The target is a Peptidase S24/S26A/S26B/S26C domain-containing protein from Clostridia.

Target sequence: MDGKKRVKLEELLPIIEEKLSAGGTVVLPITGTSMLPLLVAGRDKVTLKSAVLPLEKDAIPFYRRDDGAFVLHRKVGEDENGYVMCGDNQWVREHGITDKNIIGEVAFITRKGKTFSVGSRRYRLYVKLWKFLFPVRKYIVKIRGKLGK

Starting minibinder sequence: QDVEFDPEVFKNFLEAIIDLYKQGNPNARALYEYLLKIVERAAKDDKEREKFRAAYEYLLKKAEEQ

Predicted complex (target, then binder):
Amino acid sequence: MDGKKRVKLEELLPIIEEKLSAGGTVVLPITGTSMLPLLVAGRDKVTLKSAVLPLEKDAIPFYRRDDGAFVLHRKVGEDENGYVMCGDNQWVREHGITDKNIIGEVAFITRKGKTFSVGSRRYRLYVKLWKFLFPVRKYIVKIRGKLGK
Amino acid sequence: QDVEFDPEVFKNFLEAIIDLYKQGNPNARALYEYLLKIVERAAKDDKEREKFRAAYEYLLKKAEEQ
């Protein structure tokens, strides 16, 4: 009946860590909605590299919270307790993420089958505009949730 | 936190392991066996399991011949 099985992301971690520690990259599929509008679950993927620590402005680390949850969100700031994180589809900031939590960071994005670097001009423009719109993001996300859900 | 067993996703992990093997990584063989155990459990039927195993064994054999 159901043709697909699930694998815990934790089971893939040894492969991810070994590849990244060897200086390589790993492709992860997108799940969830927290990085909308940039990344759509089931459609899009990211390519991870070893994180450059400390994280640069606007980096998208792949990290593990202290409670064990895996997260792919954007670094939006820093404070005395570490990195401040927020998903592109969210407006509530997460605090307390430090270097110990970081598994890797996004180097390339595969969106609608097209792959581009996080250094590309179009992507950087998206980041700049989306950050500029942060004061009204709550409205944008809520409206999209009611219409596109 | 679950990832659906999608042949394309697991092909990417297979390719990552092959790259490690080509680089002489001492853990590549163990990671291959580890990934095979995951695939054997997660694949929907024996046809899918064998397809994945055959691809990896072929690529590994080619890498060993170099």

All structures and binding outcomes here are computational estimates, and none has been measured.

The first candidate makes the binder edits V3->I, E4->P, Y34->R and E64->L, and is predicted to be advantageous. In the binder's short strand, I3 keeps the backbone hydrogen bond to target V7 and trades contact with target L9 for L12, P29 and T31, plausibly filling this largely nonpolar patch better. P4 gives up salt bridges to target K4 and R6. In helix 2, R34 still bonds to the backbone of target E11 but covers less surface than tyrosine, while L64 makes no lasting contact. All four edits are carried forward.

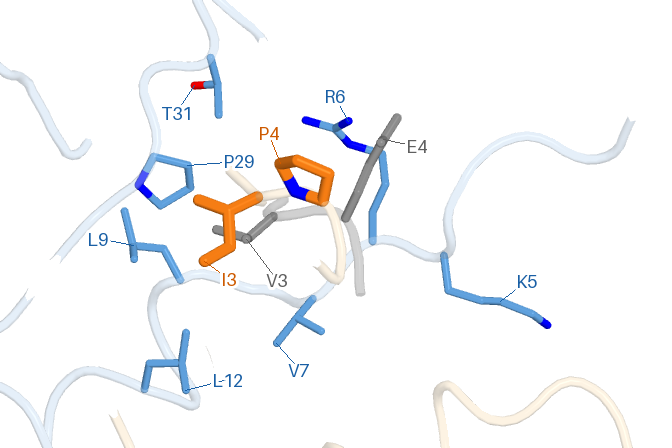
V3->I and E4->P near target V7, L9, L12, P29 and T31, with old side chains gray, new ones orange and target residues blue. The close-ups each come from a single predicted structure, whose polar contacts are dashed; some don't hold up in repeat predictions, and the text doesn't count them.

Next come F10->Y, L20->V and R41->E, which together are predicted to be very damaging. In helix 1, Y10 still touches target V7 but loses L12, perhaps because its hydroxyl suits that greasy surface poorly. V20 retains leucine's contacts and adds target I15. In helix 2, E41 replaces the salt-bridge partner of target E11 with a like charge.

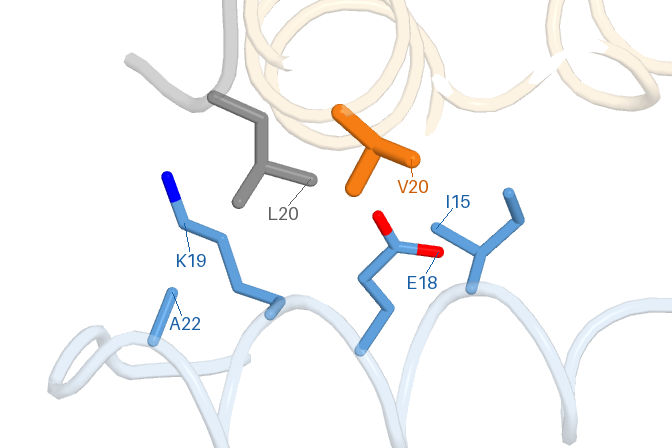
L20->V beside target I15, E18, K19 and A22.

Combining I3->M, F10->V, F13->N and R41->Q leaves the candidate far behind in the prediction, with no reliable bound arrangement. In the running best, binder F10 and F13 cover target V7, L12, I15 and I16. Shrinking both rings probably hollows out this hydrophobic core, and glutamine lacks the charge that paired with target E11.

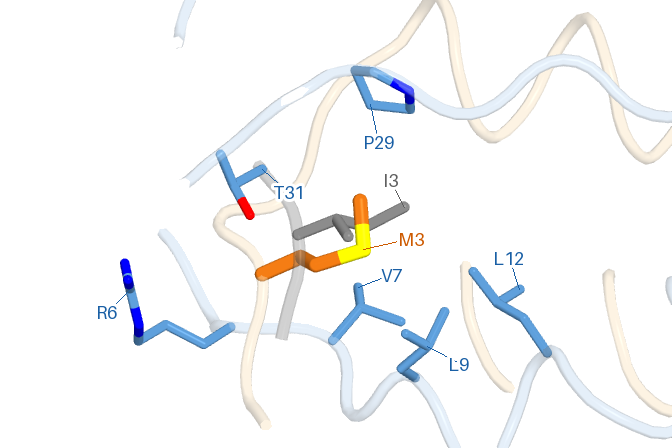
I3->M among target V7, L9, L12, P29 and T31.

The set F5->H, F10->Y, L20->E and A42->L is computed to be strongly unfavorable. H5, in the loop after the binder's strand, loses a backbone hydrogen bond to target K5 and packing against K5 and V7. Y10 again lets go of target L12. E20 gains a salt bridge to target K19 and L42 reaches target V7, but these additions apparently cannot offset the losses.

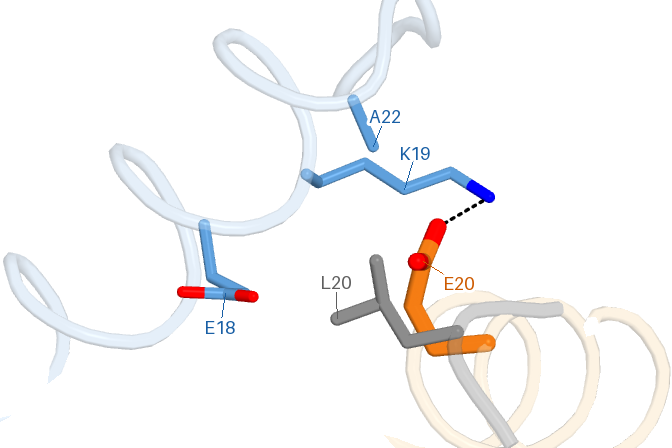
L20->E beside target E18, K19 and A22.

Two edits in helix 1, I17->L and D19->A, are predicted to be very harmful. L17 rests on target I15 as isoleucine did, whereas A19 abandons the salt bridge to target K19. Binder L20 and N25 also slip off target E18. The missing charge pair is a plausible cause, though the altered shape at position 17 may contribute.

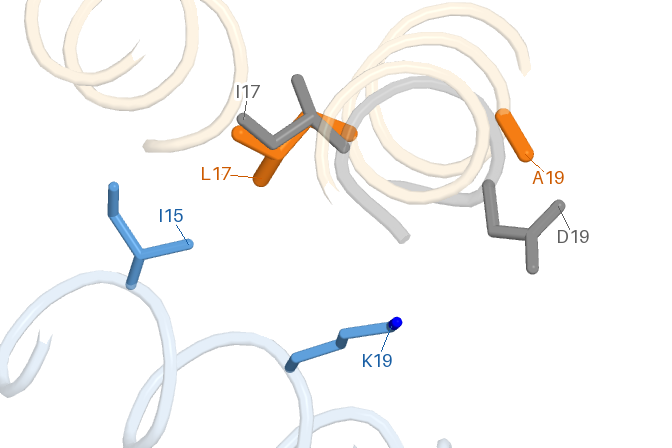
I17->L and D19->A facing target I15 and K19.

With Q1->S, N25->D and N27->K, the candidate comes out ahead in the prediction. S1 preserves glutamine's hydrogen bonds to the backbones of target L9 and F70. At the start of helix 2, K27 turns a neutral hydrogen bond with target E18 into a salt bridge, which may outweigh the repulsion from placing loop residue D25 near that same glutamate. This candidate becomes the running best.

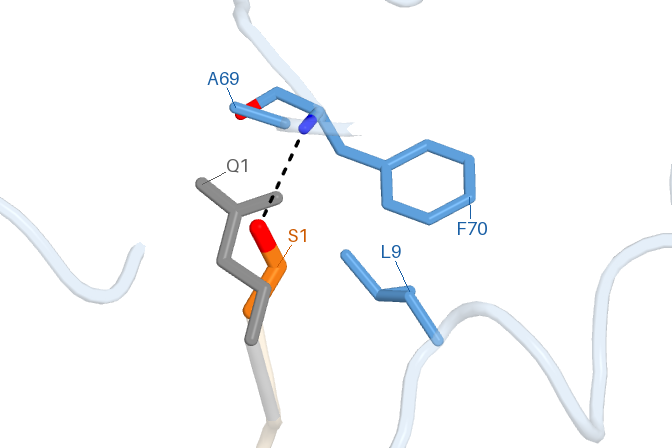
Q1->S beside target L9, A69 and F70.

The edits D2->E, F5->L and A42->V are predicted to be harmful. E2 keeps the salt bridge to target R6, L5 keeps the backbone bond to target K5, and V42 only grazes the target. However, the unedited binder F10 loses its hold on target V7 and L12, suggesting that the changes disturb the neighboring core.

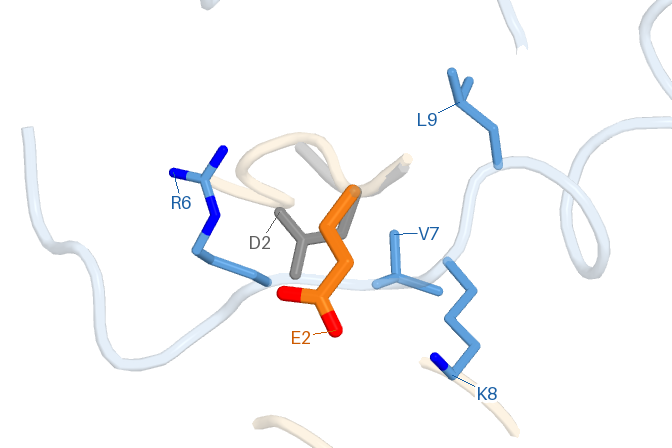
D2->E alongside target R6, V7, K8 and L9.

Pairing F10->I with L31->W is computed to be highly unfavorable. I10 no longer reaches target V7 and L12. In helix 2, W31 meets the same target residues as leucine, P14, I15 and E18, but its bulk may displace the helix: binder K27 loses its salt bridge to target E18, and binder R34 its hydrogen bond to target E11.

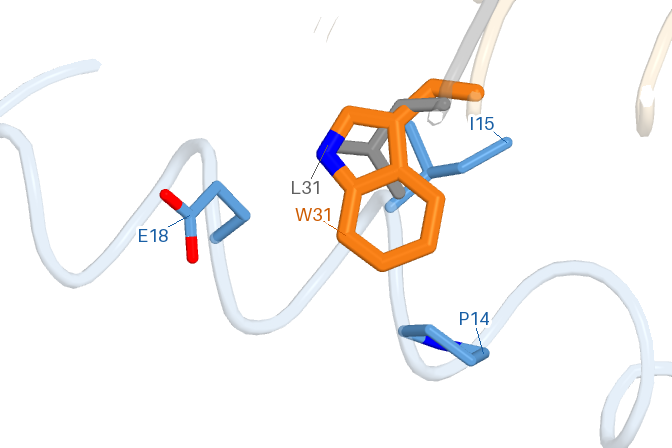
L31->W against target P14, I15 and E18.

The next candidate carries F10->Y, F13->I, A16->V and A42->M, and falls far behind in the prediction. It finds no dependable placement, so only the former contacts offer clues. Binder F13 spanned target L12, I16, V26 and L28, a broad surface that isoleucine probably cannot cover. V16 also adds bulk where alanine sat against target K19.

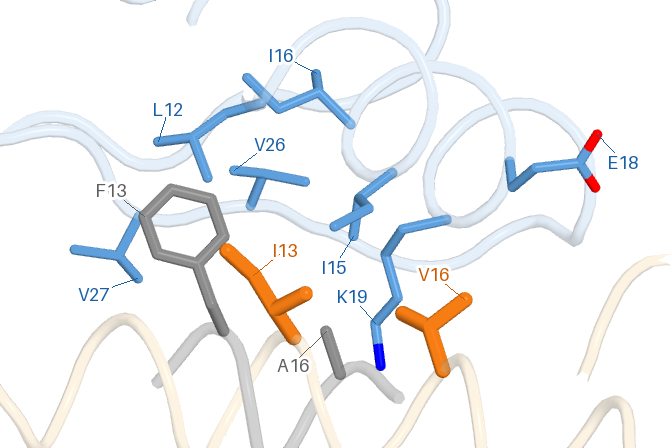
F13->I and A16->V near target L12, I15, I16, K19 and V26.

Together, V9->K, L35->M and R41->H are predicted to be severely damaging, and the docking becomes uncertain. Lysine brings a charge to where binder V9 touched the nonpolar target P29, and methionine alters the packing on target I15. Histidine, short and mostly uncharged, is unlikely to replace arginine's salt bridge to target E11.

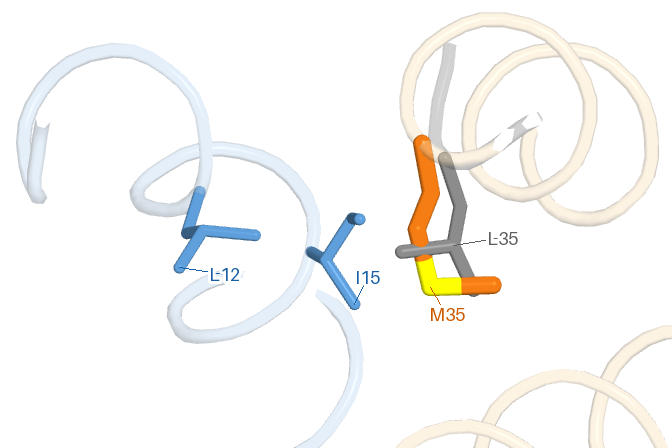
L35->M near target L12 and I15, with the variant laid onto the earlier design's pose.

For S1->D, I3->L and A16->Y, the computed result is strongly unfavorable. D1 keeps its hydrogen bonds but stops packing against target F70, and L3 loses target L12 and T31. Y16 gains contact with target E18 and A22, yet binder F13, I17 and D19 lose their contacts with target L28, I15 and K19, respectively. The large ring may be levering helix 1 away.

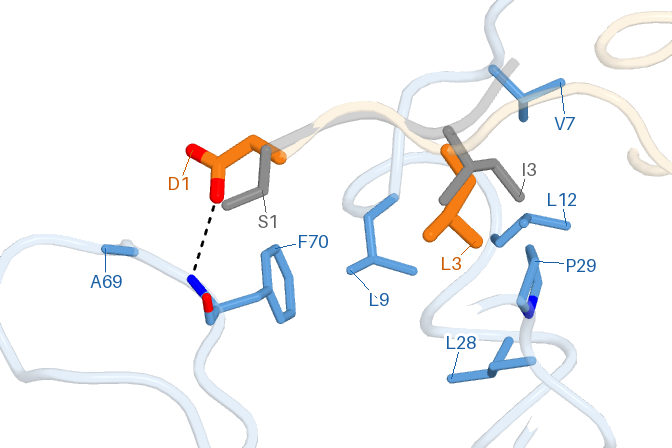
I3->L and S1->D near target V7, L9, L12, P29 and F70.

Introducing V9->M and A55->E is predicted to be helpful. Where valine touched only target P29, the longer, flexible methionine also lies along target V27, L28 and K45. Position 55, in helix 3, has no steady contact before or after, so the wider packing of M9 is the likelier explanation, although it is not tested alone. Both edits join the running best.

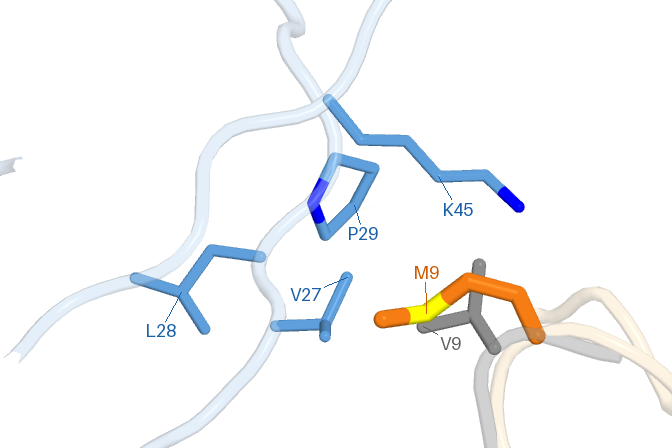
V9->M against target V27, L28, P29 and K45.

The combination D2->S, K37->R and A42->V is predicted to be tolerated, with essentially no change. S2 keeps the backbone bond to target R6 and replaces the salt bridge with a hydrogen bond, suggesting that charge is dispensable here. R37 makes no lasting contact, and V42 touches target K5 as alanine did. The running best is unchanged.

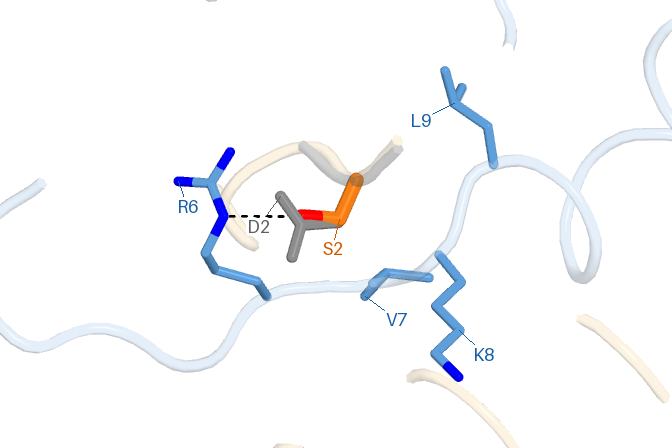
D2->S alongside target R6, V7, K8 and L9.

A candidate with I3->M, M9->V, A16->V and A42->H comes out far behind in the prediction. V9 surrenders all of methionine's contacts, and M3 loses target T31. V16 adds target E18, but binder N12, F13 and I17 lose packing contacts, again hinting at a displaced helix. New hydrogen bonds from H42 to target K5 and R6 do not appear to compensate.

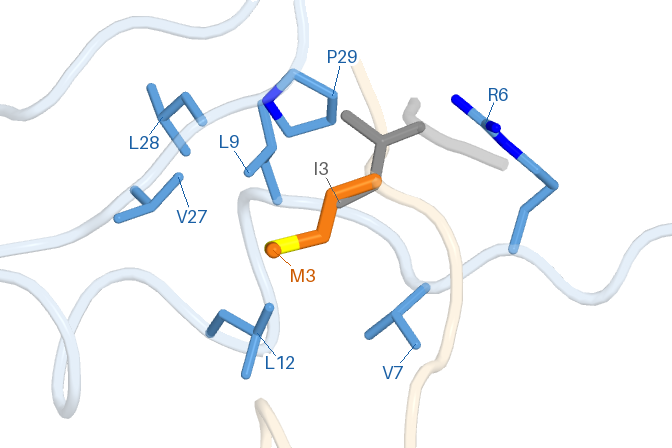
I3->M among target V7, L9, L12 and P29.

Making L14->A and A42->V is predicted to be harmless, with no clear gain. Position 14 in helix 1 has no steady target contact in either form, and V42 again rests on target K5. Binder S1 loses target F70 and binder D2 its salt bridge, while binder E8 gains one with target K45, so these peripheral shifts may balance. Neither edit is retained.

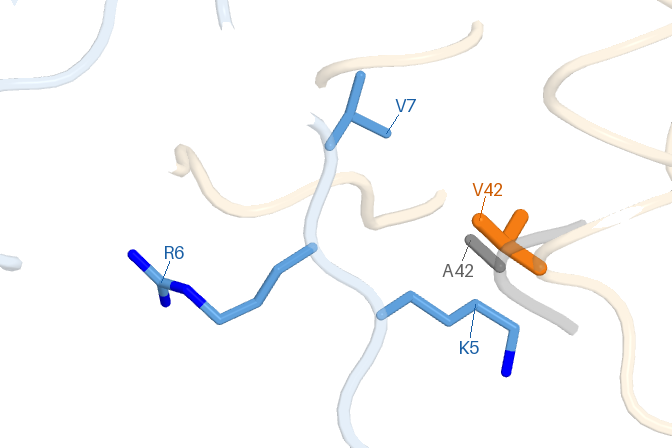
A42->V beside target K5, R6 and V7.

The edits S1->K, D2->V, D19->Q and I38->W are predicted to be very damaging, leaving no trustworthy model of the complex. They remove the charges that paired with target R6 and K19 and bring a lysine near the target's basic strand. Tryptophan may also be too large for the space in helix 2 where isoleucine met target V7 and E11.

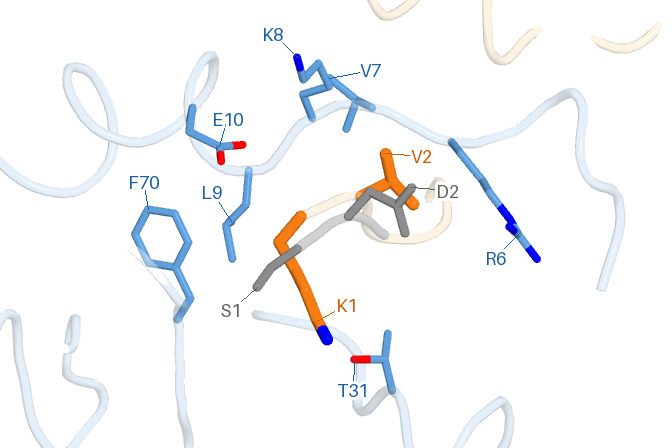
S1->K and D2->V near target R6, K8, L9 and F70.

With F5->Y, R34->V, L35->I and A42->R, the outcome is computed to be strongly unfavorable. Y5 retains its backbone bond but stops packing against target K5 and V7. V34 reaches target I15 but cannot supply arginine's hydrogen bond to target E11. I35 stays on target I15, while R42 only brushes the target and brings a like charge toward its K5.

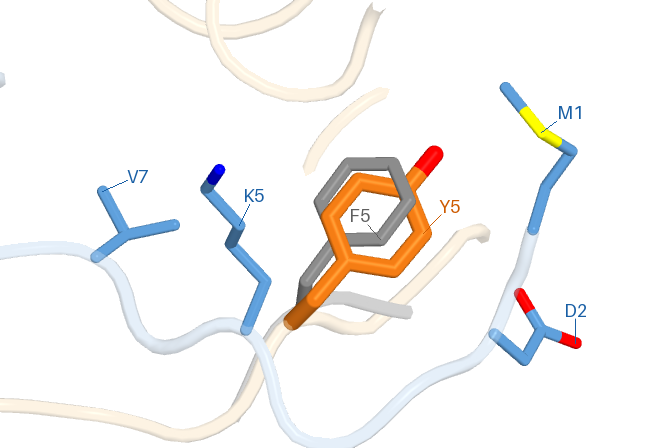
F5->Y near target M1, D2, K5 and V7.

The pair F13->V and R41->V is predicted to be very harmful, and no well-defined binding mode emerges. Valine is probably too short to bridge target L12, V26 and L28 from position 13, and it cannot pair with target E11 from position 41. Their separate costs cannot be told apart.

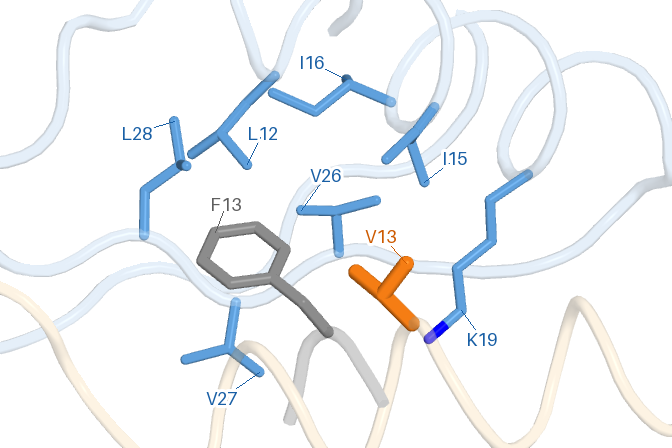
F13->V facing target L12, I15, I16, V26 and L28.

The overall best design carries Q1->S, V3->I, E4->P, V9->M, N25->D, N27->K, Y34->R, A55->E and E64->L. It comes out far ahead of the start in the prediction, with a confidently modelled interface.

Final sequence: SDIPFDPEMFKNFLEAIIDLYKQGDPKARALYERLLKIVERAAKDDKEREKFRAEYEYLLKKALEQ

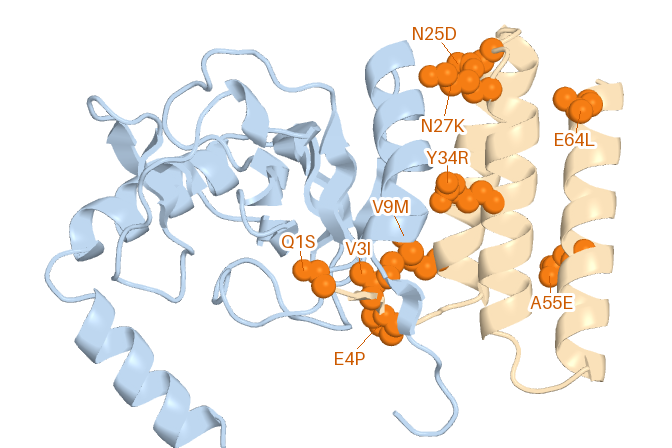
The whole final complex, with the target pale blue, the binder pale orange and side chains that differ from the start shown as orange spheres.

The predictions favor a binder whose opening residues form backbone hydrogen bonds with target K5, V7 and L9, and whose nonpolar side chains cover the adjoining helix and strand. That means isoleucine at binder position 3, phenylalanine at 5, 10 and 13, and a long hydrophobic residue such as methionine at 9, reaching target V27 through P29. Aliphatic residues at binder 17, 20, 31, 35 and 38 complete the packing. Around this core, the models favor complementary charges: binder D19 with target K19, binder K27 with target E18, and binder R41 with target E11. Binder positions 2, 14, 37 and 42 accept at least some modest changes.

Since edits came in groups, the warnings rest on recurring patterns. The predictions disfavor shrinking binder F10 or F13, adding a hydroxyl to binder F5 or F10, and removing the charge of binder D19 or R41. They also disfavor enlarging binder A16 or placing tryptophan at 31 or 38, where extra bulk may unseat the contacts already in place.